Side-chain swaps in a minibinder against an S4 domain protein

The target is the RNA-binding S4 domain-containing protein from a Chitinophagaceae bacterium.

Target sequence: MEKEKLRLDKYLWAIRLFKTRSQAGDACDNGKVKFNRENTKASRSVQVGDEYEVKTENKRWVIKVTGLLFKRVQYIDAIKFYTDITPPEELDRIQFQAAVFHTGKRMSKQGRPSKKDKRDLDSFMDI

Starting binder: SREHRRALRQQINQAISTIIVYAGMIASGEDSPEMIRELASAIVEVLGQVRRTVREHFRGRRARRIRRTARMLQRQFRAVAAQ

Backbone model:
């Protein structure tokens, strides 16, 4: 039985790095996705263990493929099919804190994080 | 052990990246309540991975702080998911 080949654009869309398959394909065509530091085609066949650099609107990803995914799934399931290996120096500490505290304001409706919350978050990041 | 410390660091980095991107989507878009729940649930899951690794393989004050912070973040994003 022949093994179905998984196109890179389909995989990137299935793991929800792009909203549509066209956007994933366009990203490949526009040099926003790299394999071995070189631009790669949307049609590339994905293998477990592949590492890709992927530039999305919100962040530059470096991912390692841990499983092949042929259909788009919920976010909680999608994270099972890749590992984020983005170098720690590329993680934006201010952006992380802002994301946590901005979302926290909406949830709490009271807004401000405590000094303890900020200290705990800083400690979490300094691992 | 070295393997456990490496795994923990990778899981923390995953959690940070997931929060930056998914909490940003929650904050900036007019996403459906269903999409917001999905994004928040994924954040809770990656934080759960951090907590499990710390609980199973690490001891001490630093480990307790990591678990406490992950739990606090989980509570926040569970509340987002429940809206």
């Amino acid at each position: 039985m022949e093994k179905e080949k998984l196109r890179l654009d389909k995989y990137l869309w299935a793991i929800r790095l792009f909203k549509t398959r066209s956007q994933a394909g366009d990203a490949c065509d526009n040099g926003k996705v790299k394999f071995n530091r070189e631009n790669t085609k949307a049609s590339r066949s994905v293998q477990v263990g592949d590492e890709y650099e992927v530039k999305t609107e919100n962040k530059r990803w470096v991912i390692k493929v841990t499983g092949l995914l042929f259909k788009r799934v919920q976010y909680i399931d999608a994270i099972k099919f890749y590992t984020d290996i983005t170098p720690p120096e590329e993680l934006d500490r201010i952006q992380f804190q802002a994301a946590v505290f901005h979302t926290g304001k909406r949830m709490s409706k009271q807004g401000r994080p405590s000094k303890k919350d900020k200290r705990d978050l800083d400690s979490f990041m300094d691992i | 052990s070295r393997e456990h410390r490496r795994a923990l660091r990778q899981q923390i980095n995953q959690a940070i990246s997931t929060i930056i991107v998914y909490a940003g989507m929650i904050a900036s878009g007019e996403d459906s309540p269903e999409m917001i729940r999905e994004l928040a649930s994924a954040i809770v899951e990656v934080l759960g991975q951090v907590r499990r690794t710390v609980r199973e393989h690490f001891r001490g004050r630093r480990a307790r702080r990591i678990r406490r912070t992950a739990r606090m973040l989980q509570r926040q994003f569970r509340a987002v998911a429940a809206q």

Every structure and binding outcome here is a prediction from a modeled interface, not a measurement.

1. The starting binder, our first template, receives I19D and E38M. Its I19, on helix 1, rests against target F96, while E38, on helix 2, forms a salt bridge with target R16 and touches Q74. This design is predicted to bind far worse than the template and has no reliable pose. A charge beside an aromatic ring and a lost salt bridge could both contribute.

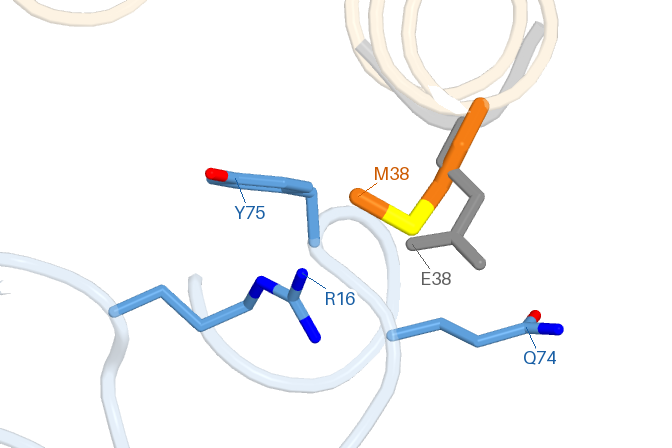
E38M laid onto the earlier pose, with the old side chain gray, the new one orange and target R16, Q74 and Y75 blue. Throughout, dashed lines are the polar contacts of just the one model drawn; only those that persist from model to model count as bonds in the text.

2. Q76E changes a helix 3 glutamine that lies against target M107. The model says this swap greatly weakens the interface. No dependable pose emerges, but in this template a charge may be unwelcome beside the nonpolar methionine.

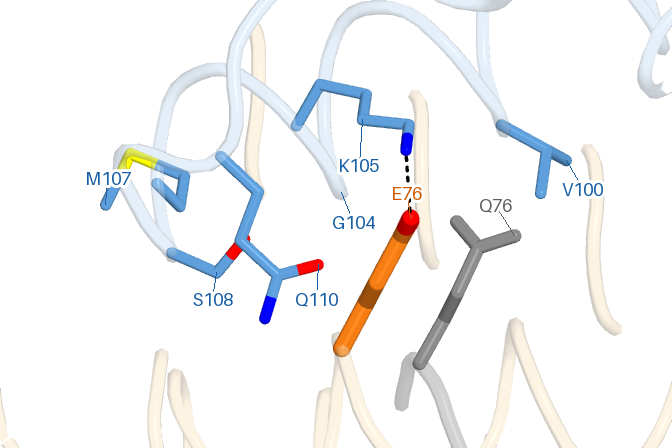
Q76E with target V100, G104 and M107.

3. I19L and L73I alter the helix 1 contact with target F96 and the helix 3 contact with target V100 and L121. The predicted outcome is a loss of binding, with the binder's placement uncertain. Both swaps preserve size and hydrophobicity, so branching probably matters at one site or both.

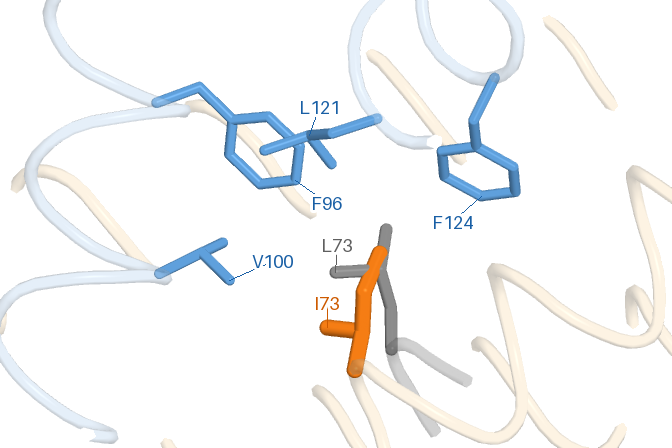
L73I with target F96, V100, L121 and F124.

4. Next come T18L and T69V. T18, on helix 1, has no steady partner; T69, on helix 3, hydrogen-bonds to the backbone of target D120 and touches L121 and F124. The design is predicted to outperform the template and replaces it. L18 reaches target I79, V69 stays against target D120 and F124 without the hydrogen bond, and binder S17 gains a hydrogen bond to target K59. Both sites plausibly suit nonpolar side chains, though the credit cannot be divided.

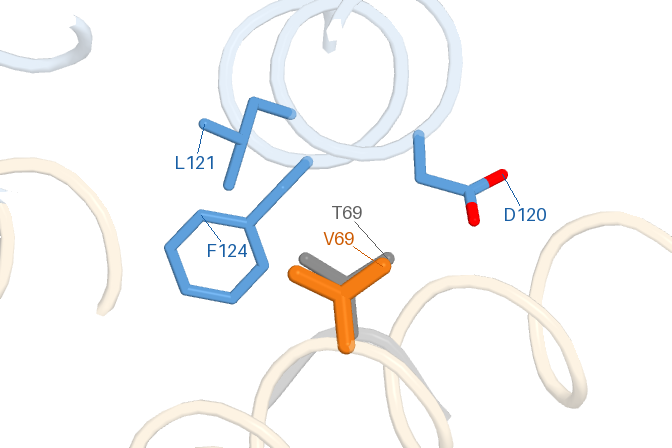
T69V with target D120, L121 and F124.

5. Q10K and L18F both fall on helix 1, where Q10 grazes target T83 and I85, and L18 meets target I79. The model says the pair sharply weakens the interface, leaving no trustworthy pose. The rigid ring may crowd the space leucine fills, although the added charge could also be responsible.

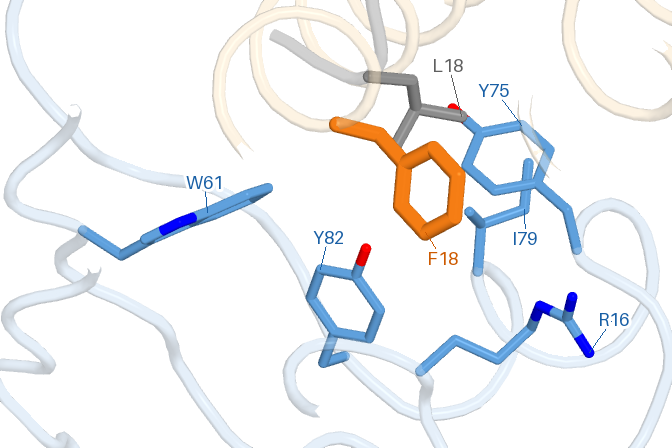
L18F with target W61, Y75, I79 and Y82.

6. V21E replaces a helix 1 valine nestled against target K59 and W61. The computed outcome is a large loss of binding, with no settled pose. Glutamate could in principle pair with the lysine, but stripping water from a carboxylate beside tryptophan likely costs more than that returns.

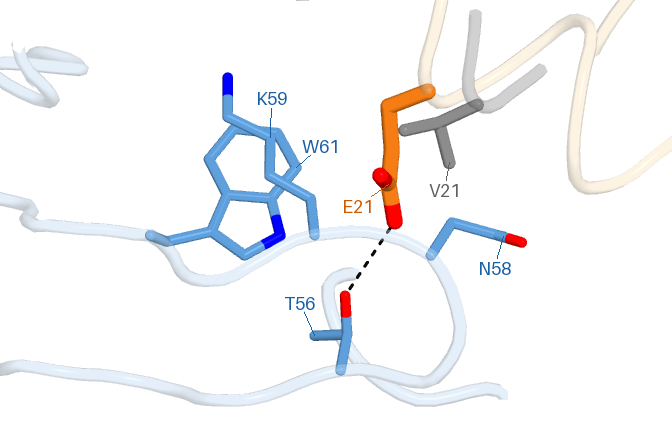
V21E with target N58, K59 and W61.

7. I20Q and I66G remove isoleucines that touch target D92, Q95 and F96 from helix 1, and target F124 from helix 3. This binder is predicted to underperform the template. Q20 keeps only target F96, G66 merely brushes target F124 and I127, and binder I12 loses those same partners. Thinner hydrophobic packing probably outweighs the contacts gained elsewhere.

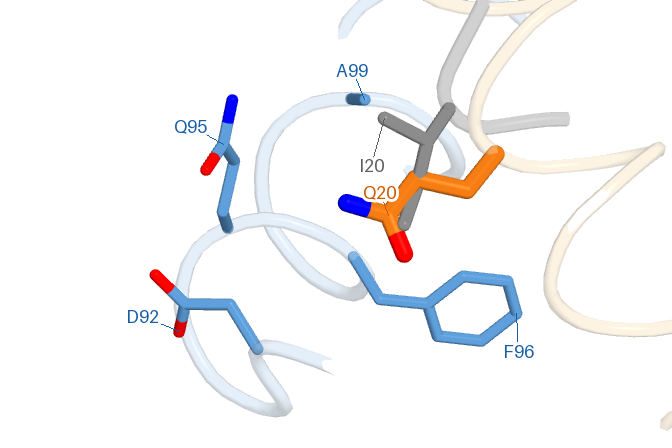
I20Q with target D92, Q95, F96 and A99.

8. M35D and E38S sit on helix 2. M35 leans on target Y75, while E38 touches target Q74 and hydrogen-bonds to the Y75 backbone. The model says the swaps strengthen the interface, and both enter the template. D35 forms a salt bridge with target R16, and S38 hydrogen-bonds to the backbone of target Y75 and I76. Short polar side chains seem to fit here, with the acid well placed for the arginine.

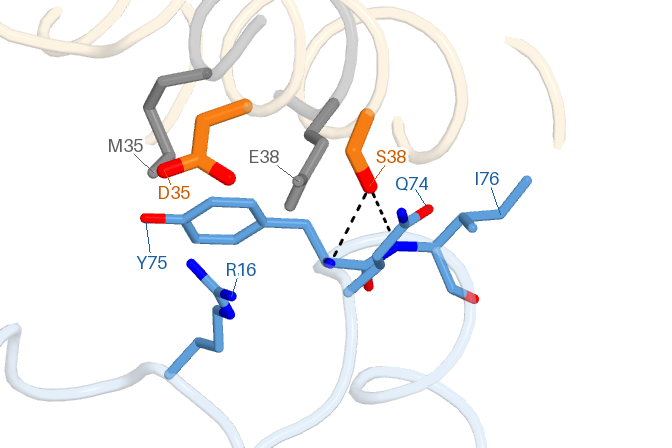
E38S and M35D with target R16, Q74, Y75 and I76.

9. N13T, E45Y and R62A change one residue per helix. N13 skims target D84, T86 and P88; E45 touches target I76; R62 hydrogen-bonds to the backbone of target D126 and contacts I127. The predicted outcome is no real change in binding, so the template stays. In a shifted pose, T13 grazes target M125, Y45 covers target I76 and I79, and A62 meets target D120. Gains and losses across the interface may cancel.

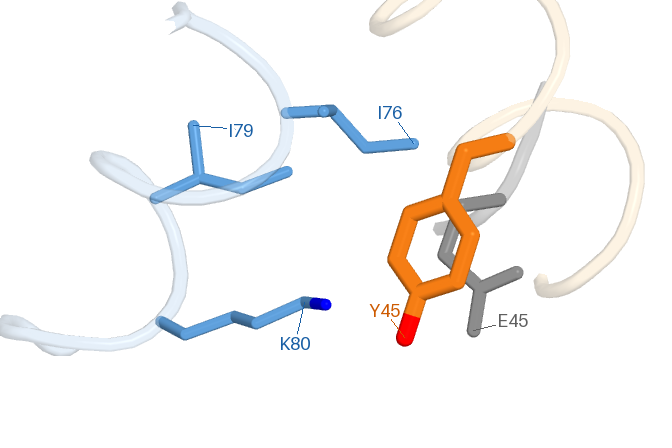
E45Y with target I76, I79 and K80.

10. L18V and A42L address one patch: L18 touches target I79, and A42, on helix 2, touches target I76 and I79. The design is predicted to fall far short of the template and cannot be placed with confidence. Valine may lack the reach, or leucine may overfill the space around alanine.

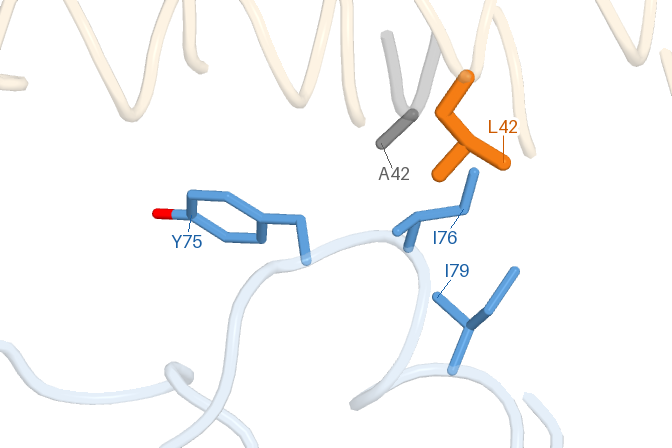
A42L with target Y75, I76 and I79.

11. This design combines Q11D, I26K and Q76E. On helix 1, Q11 has no steady partner and I26 only brushes target M107; Q76 now hydrogen-bonds to the backbone of target V100 and touches G104. The model says the interface strengthens, making this the template. D11 and K26 make no lasting contact, E76 keeps target G104, and binder Q14 gains target I79 and Y82. Since Q76E alone fares badly in design 2, its effect seems to depend on the surrounding sequence, in a way the contacts do not explain.

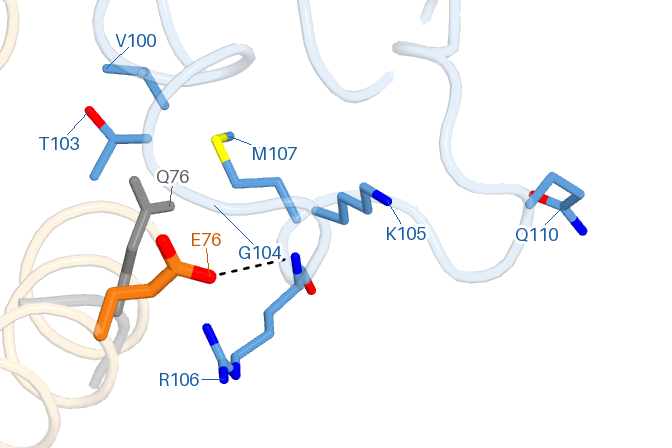
Q76E with target V100, G104, R106 and M107.

12. R62I and I66F lie on helix 3, where R62 now grazes target D126 and I127, and I66 rests on target F124 and I127. The computed outcome is essentially unchanged binding, and neither swap is kept. F66 adds target S123, while I62 has no steady partner. This region seems to accept a ring, with no net benefit in this pairing.

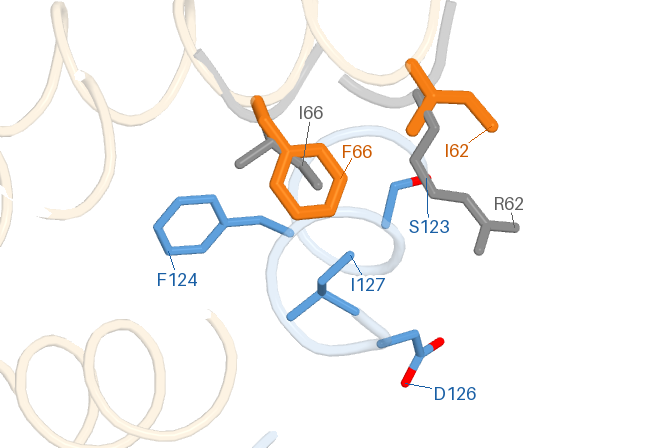
I66F and R62I with target S123, F124, D126 and I127.

13. Q10N shortens a side chain touching target T83, and A42I enlarges one tucked against target Y75 and I76. The binder is predicted to underperform the template by a wide margin, with no reliable pose. As in design 10, crowding at position 42 is a plausible cause, though it is not isolated.

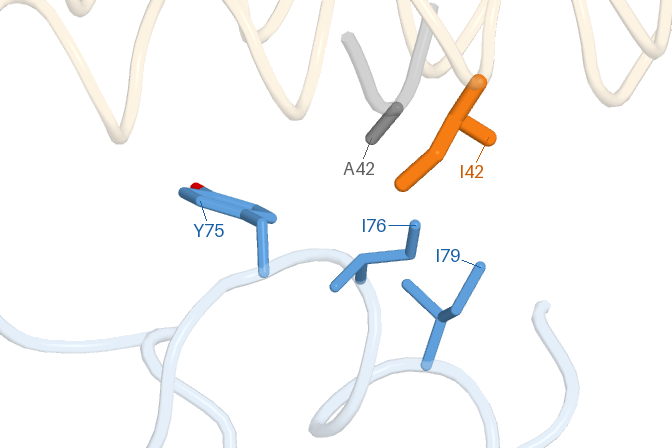
A42I with target Y75, I76 and I79.

14. I16K, S17V and A42E arrive together. On helix 1, I16 sits among target L91, F96 and M125, and S17 hydrogen-bonds to target K59 and D84; A42 faces target Y75 and I76. The model says the interface weakens severely and offers no firm pose. Charges entering nonpolar patches and the loss of serine's hydroxyl are all reasonable suspects.

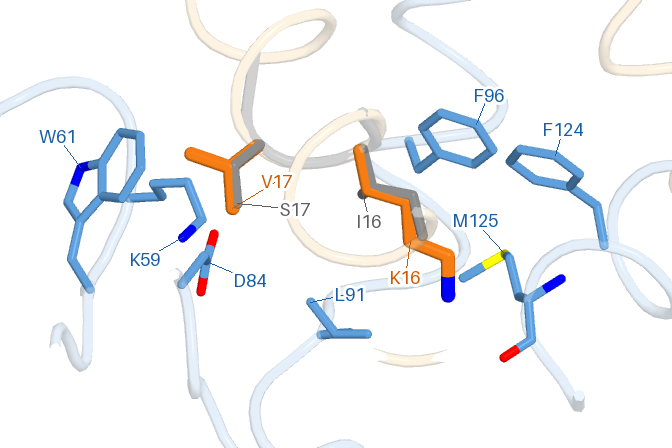
I16K and S17V laid onto the earlier pose, with target K59, D84, L91, F96 and M125.

15. S17Q and E45W enlarge the serine bonded to target K59 and D84, and a glutamate that skims target I76. The predicted outcome is a loss of binding. Q17 keeps target K59 but trades D84 for T86 and the R60 backbone, while W45 covers target I76 and I79. Binder Q14 and I20 lose target I79 and N58 respectively, so the added bulk may disturb the neighboring fit.

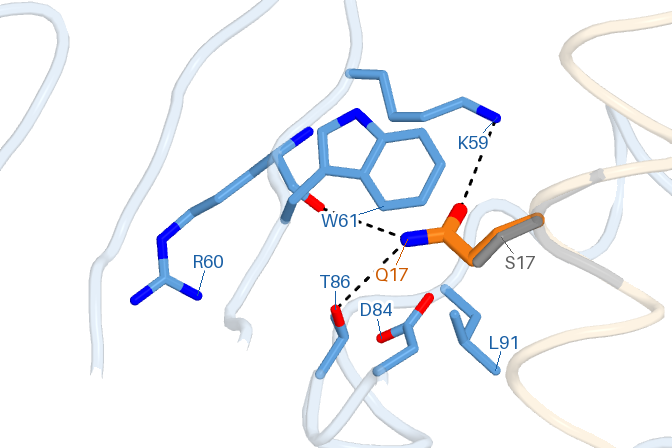
S17Q with target K59, R60, D84 and T86.

16. Q10N returns, now with M72W. Q10 touches target T83, and M72, on helix 3, has no steady partner. The design is predicted to match the template, which stays. N10 retains target T83, and W72 reaches target V100, F101, D117 and L121, so extra contact need not improve predicted binding. The apparent tolerance of Q10N also points toward A42I as the problem in design 13.

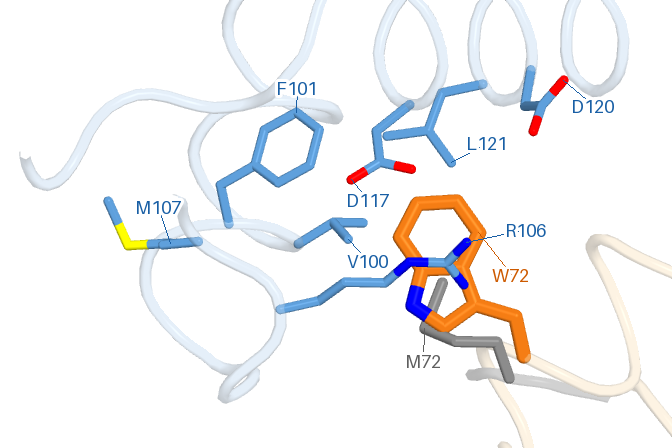
M72W with target V100, F101, D117 and L121.

17. The swaps are Q14F, L39P and V46Y. On helix 1, Q14 hydrogen-bonds to target Y82 and touches I79 and D84; on helix 2, L39 meets target Y75 and V46 grazes target I79. The model says the interface becomes much weaker. The pose shifts, with F14 and P39 hardly touching the target and Y46 finding no steady partner. Proline may distort its helix, and phenylalanine cannot replace glutamine's hydrogen bond.

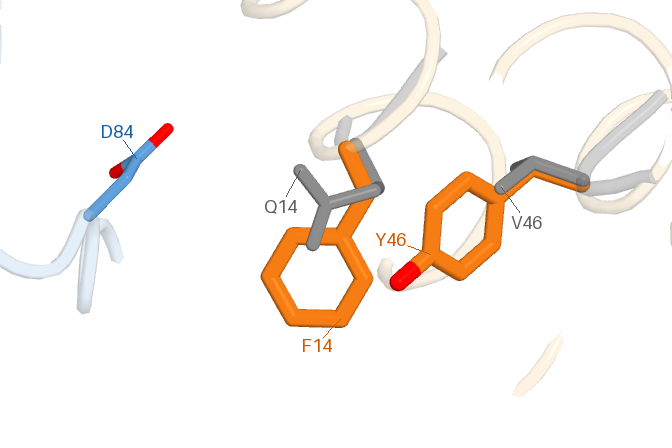
Q14F and V46Y with target D84, the old binder laid onto the new pose.

18. N13T is now tried alone, replacing an asparagine that hydrogen-bonds to the backbone of target T86. The predicted outcome is a gain in binding, and the swap is kept. T13 gives up that bond and settles against target D84 and T86, suggesting that a compact, branched side chain fits better. In design 9, the accompanying swaps or the earlier template may mask this benefit.

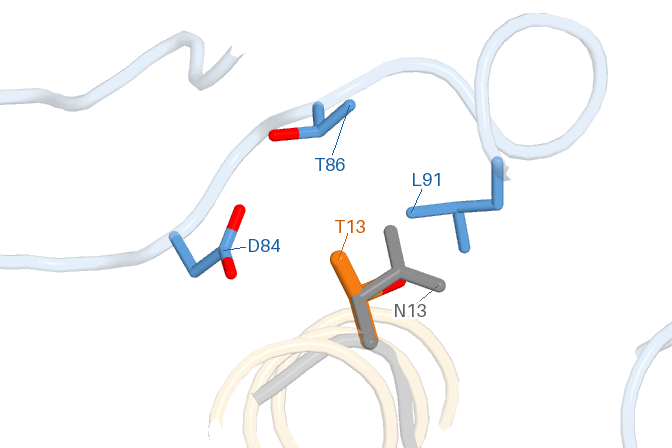
N13T with target D84, T86 and L91.

Design 18 is the best overall and is predicted to bind far better than the start, with a confidently modeled interface. It carries Q11D, N13T, T18L, I26K, M35D, E38S, T69V and Q76E.

Final binder: SREHRRALRQDITQAISLIIVYAGMKASGEDSPEDIRSLASAIVEVLGQVRRTVREHFRGRRARRIRRVARMLQREFRAVAAQ

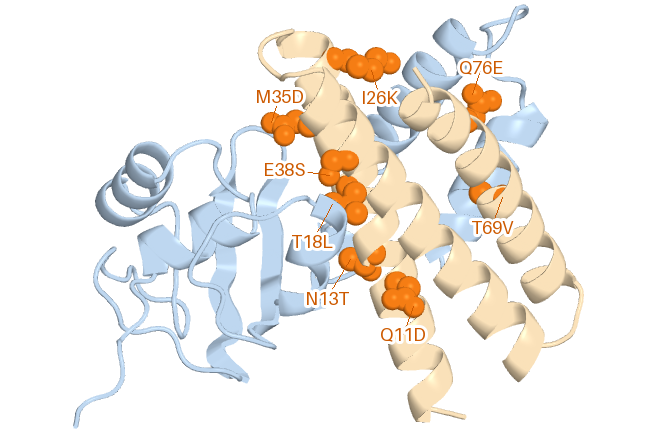
The final complex, with the target pale blue, the binder pale orange and side chains that differ from the start as orange spheres.

The predictions favor an aliphatic face on binder helix 1: I16, I19 and I20 around target F96, L18 against target I79, and V21 against target W61. Among these belong well-fitted polar residues, with T13 beside target T86, Q14 bonding to target Y82, and S17 bonding to target K59 and D84. On helix 2 they favor an acid at 35 for target R16, a small hydrogen-bonding residue at 38 for the target Y75 backbone, and alanine at 42. On helix 3, nonpolar I66, V69 and L73 cover target F124.

The predictions argue against charge at binder position 21 and, less directly because those swaps come in groups, against charge at 16 or 19, larger residues at 17 or 42, a ring or shorter branch in place of L18, and proline in helix 2. Designs adding aromatic bulk at 45, 66 or 72 make new contacts but show no predicted gain in binding.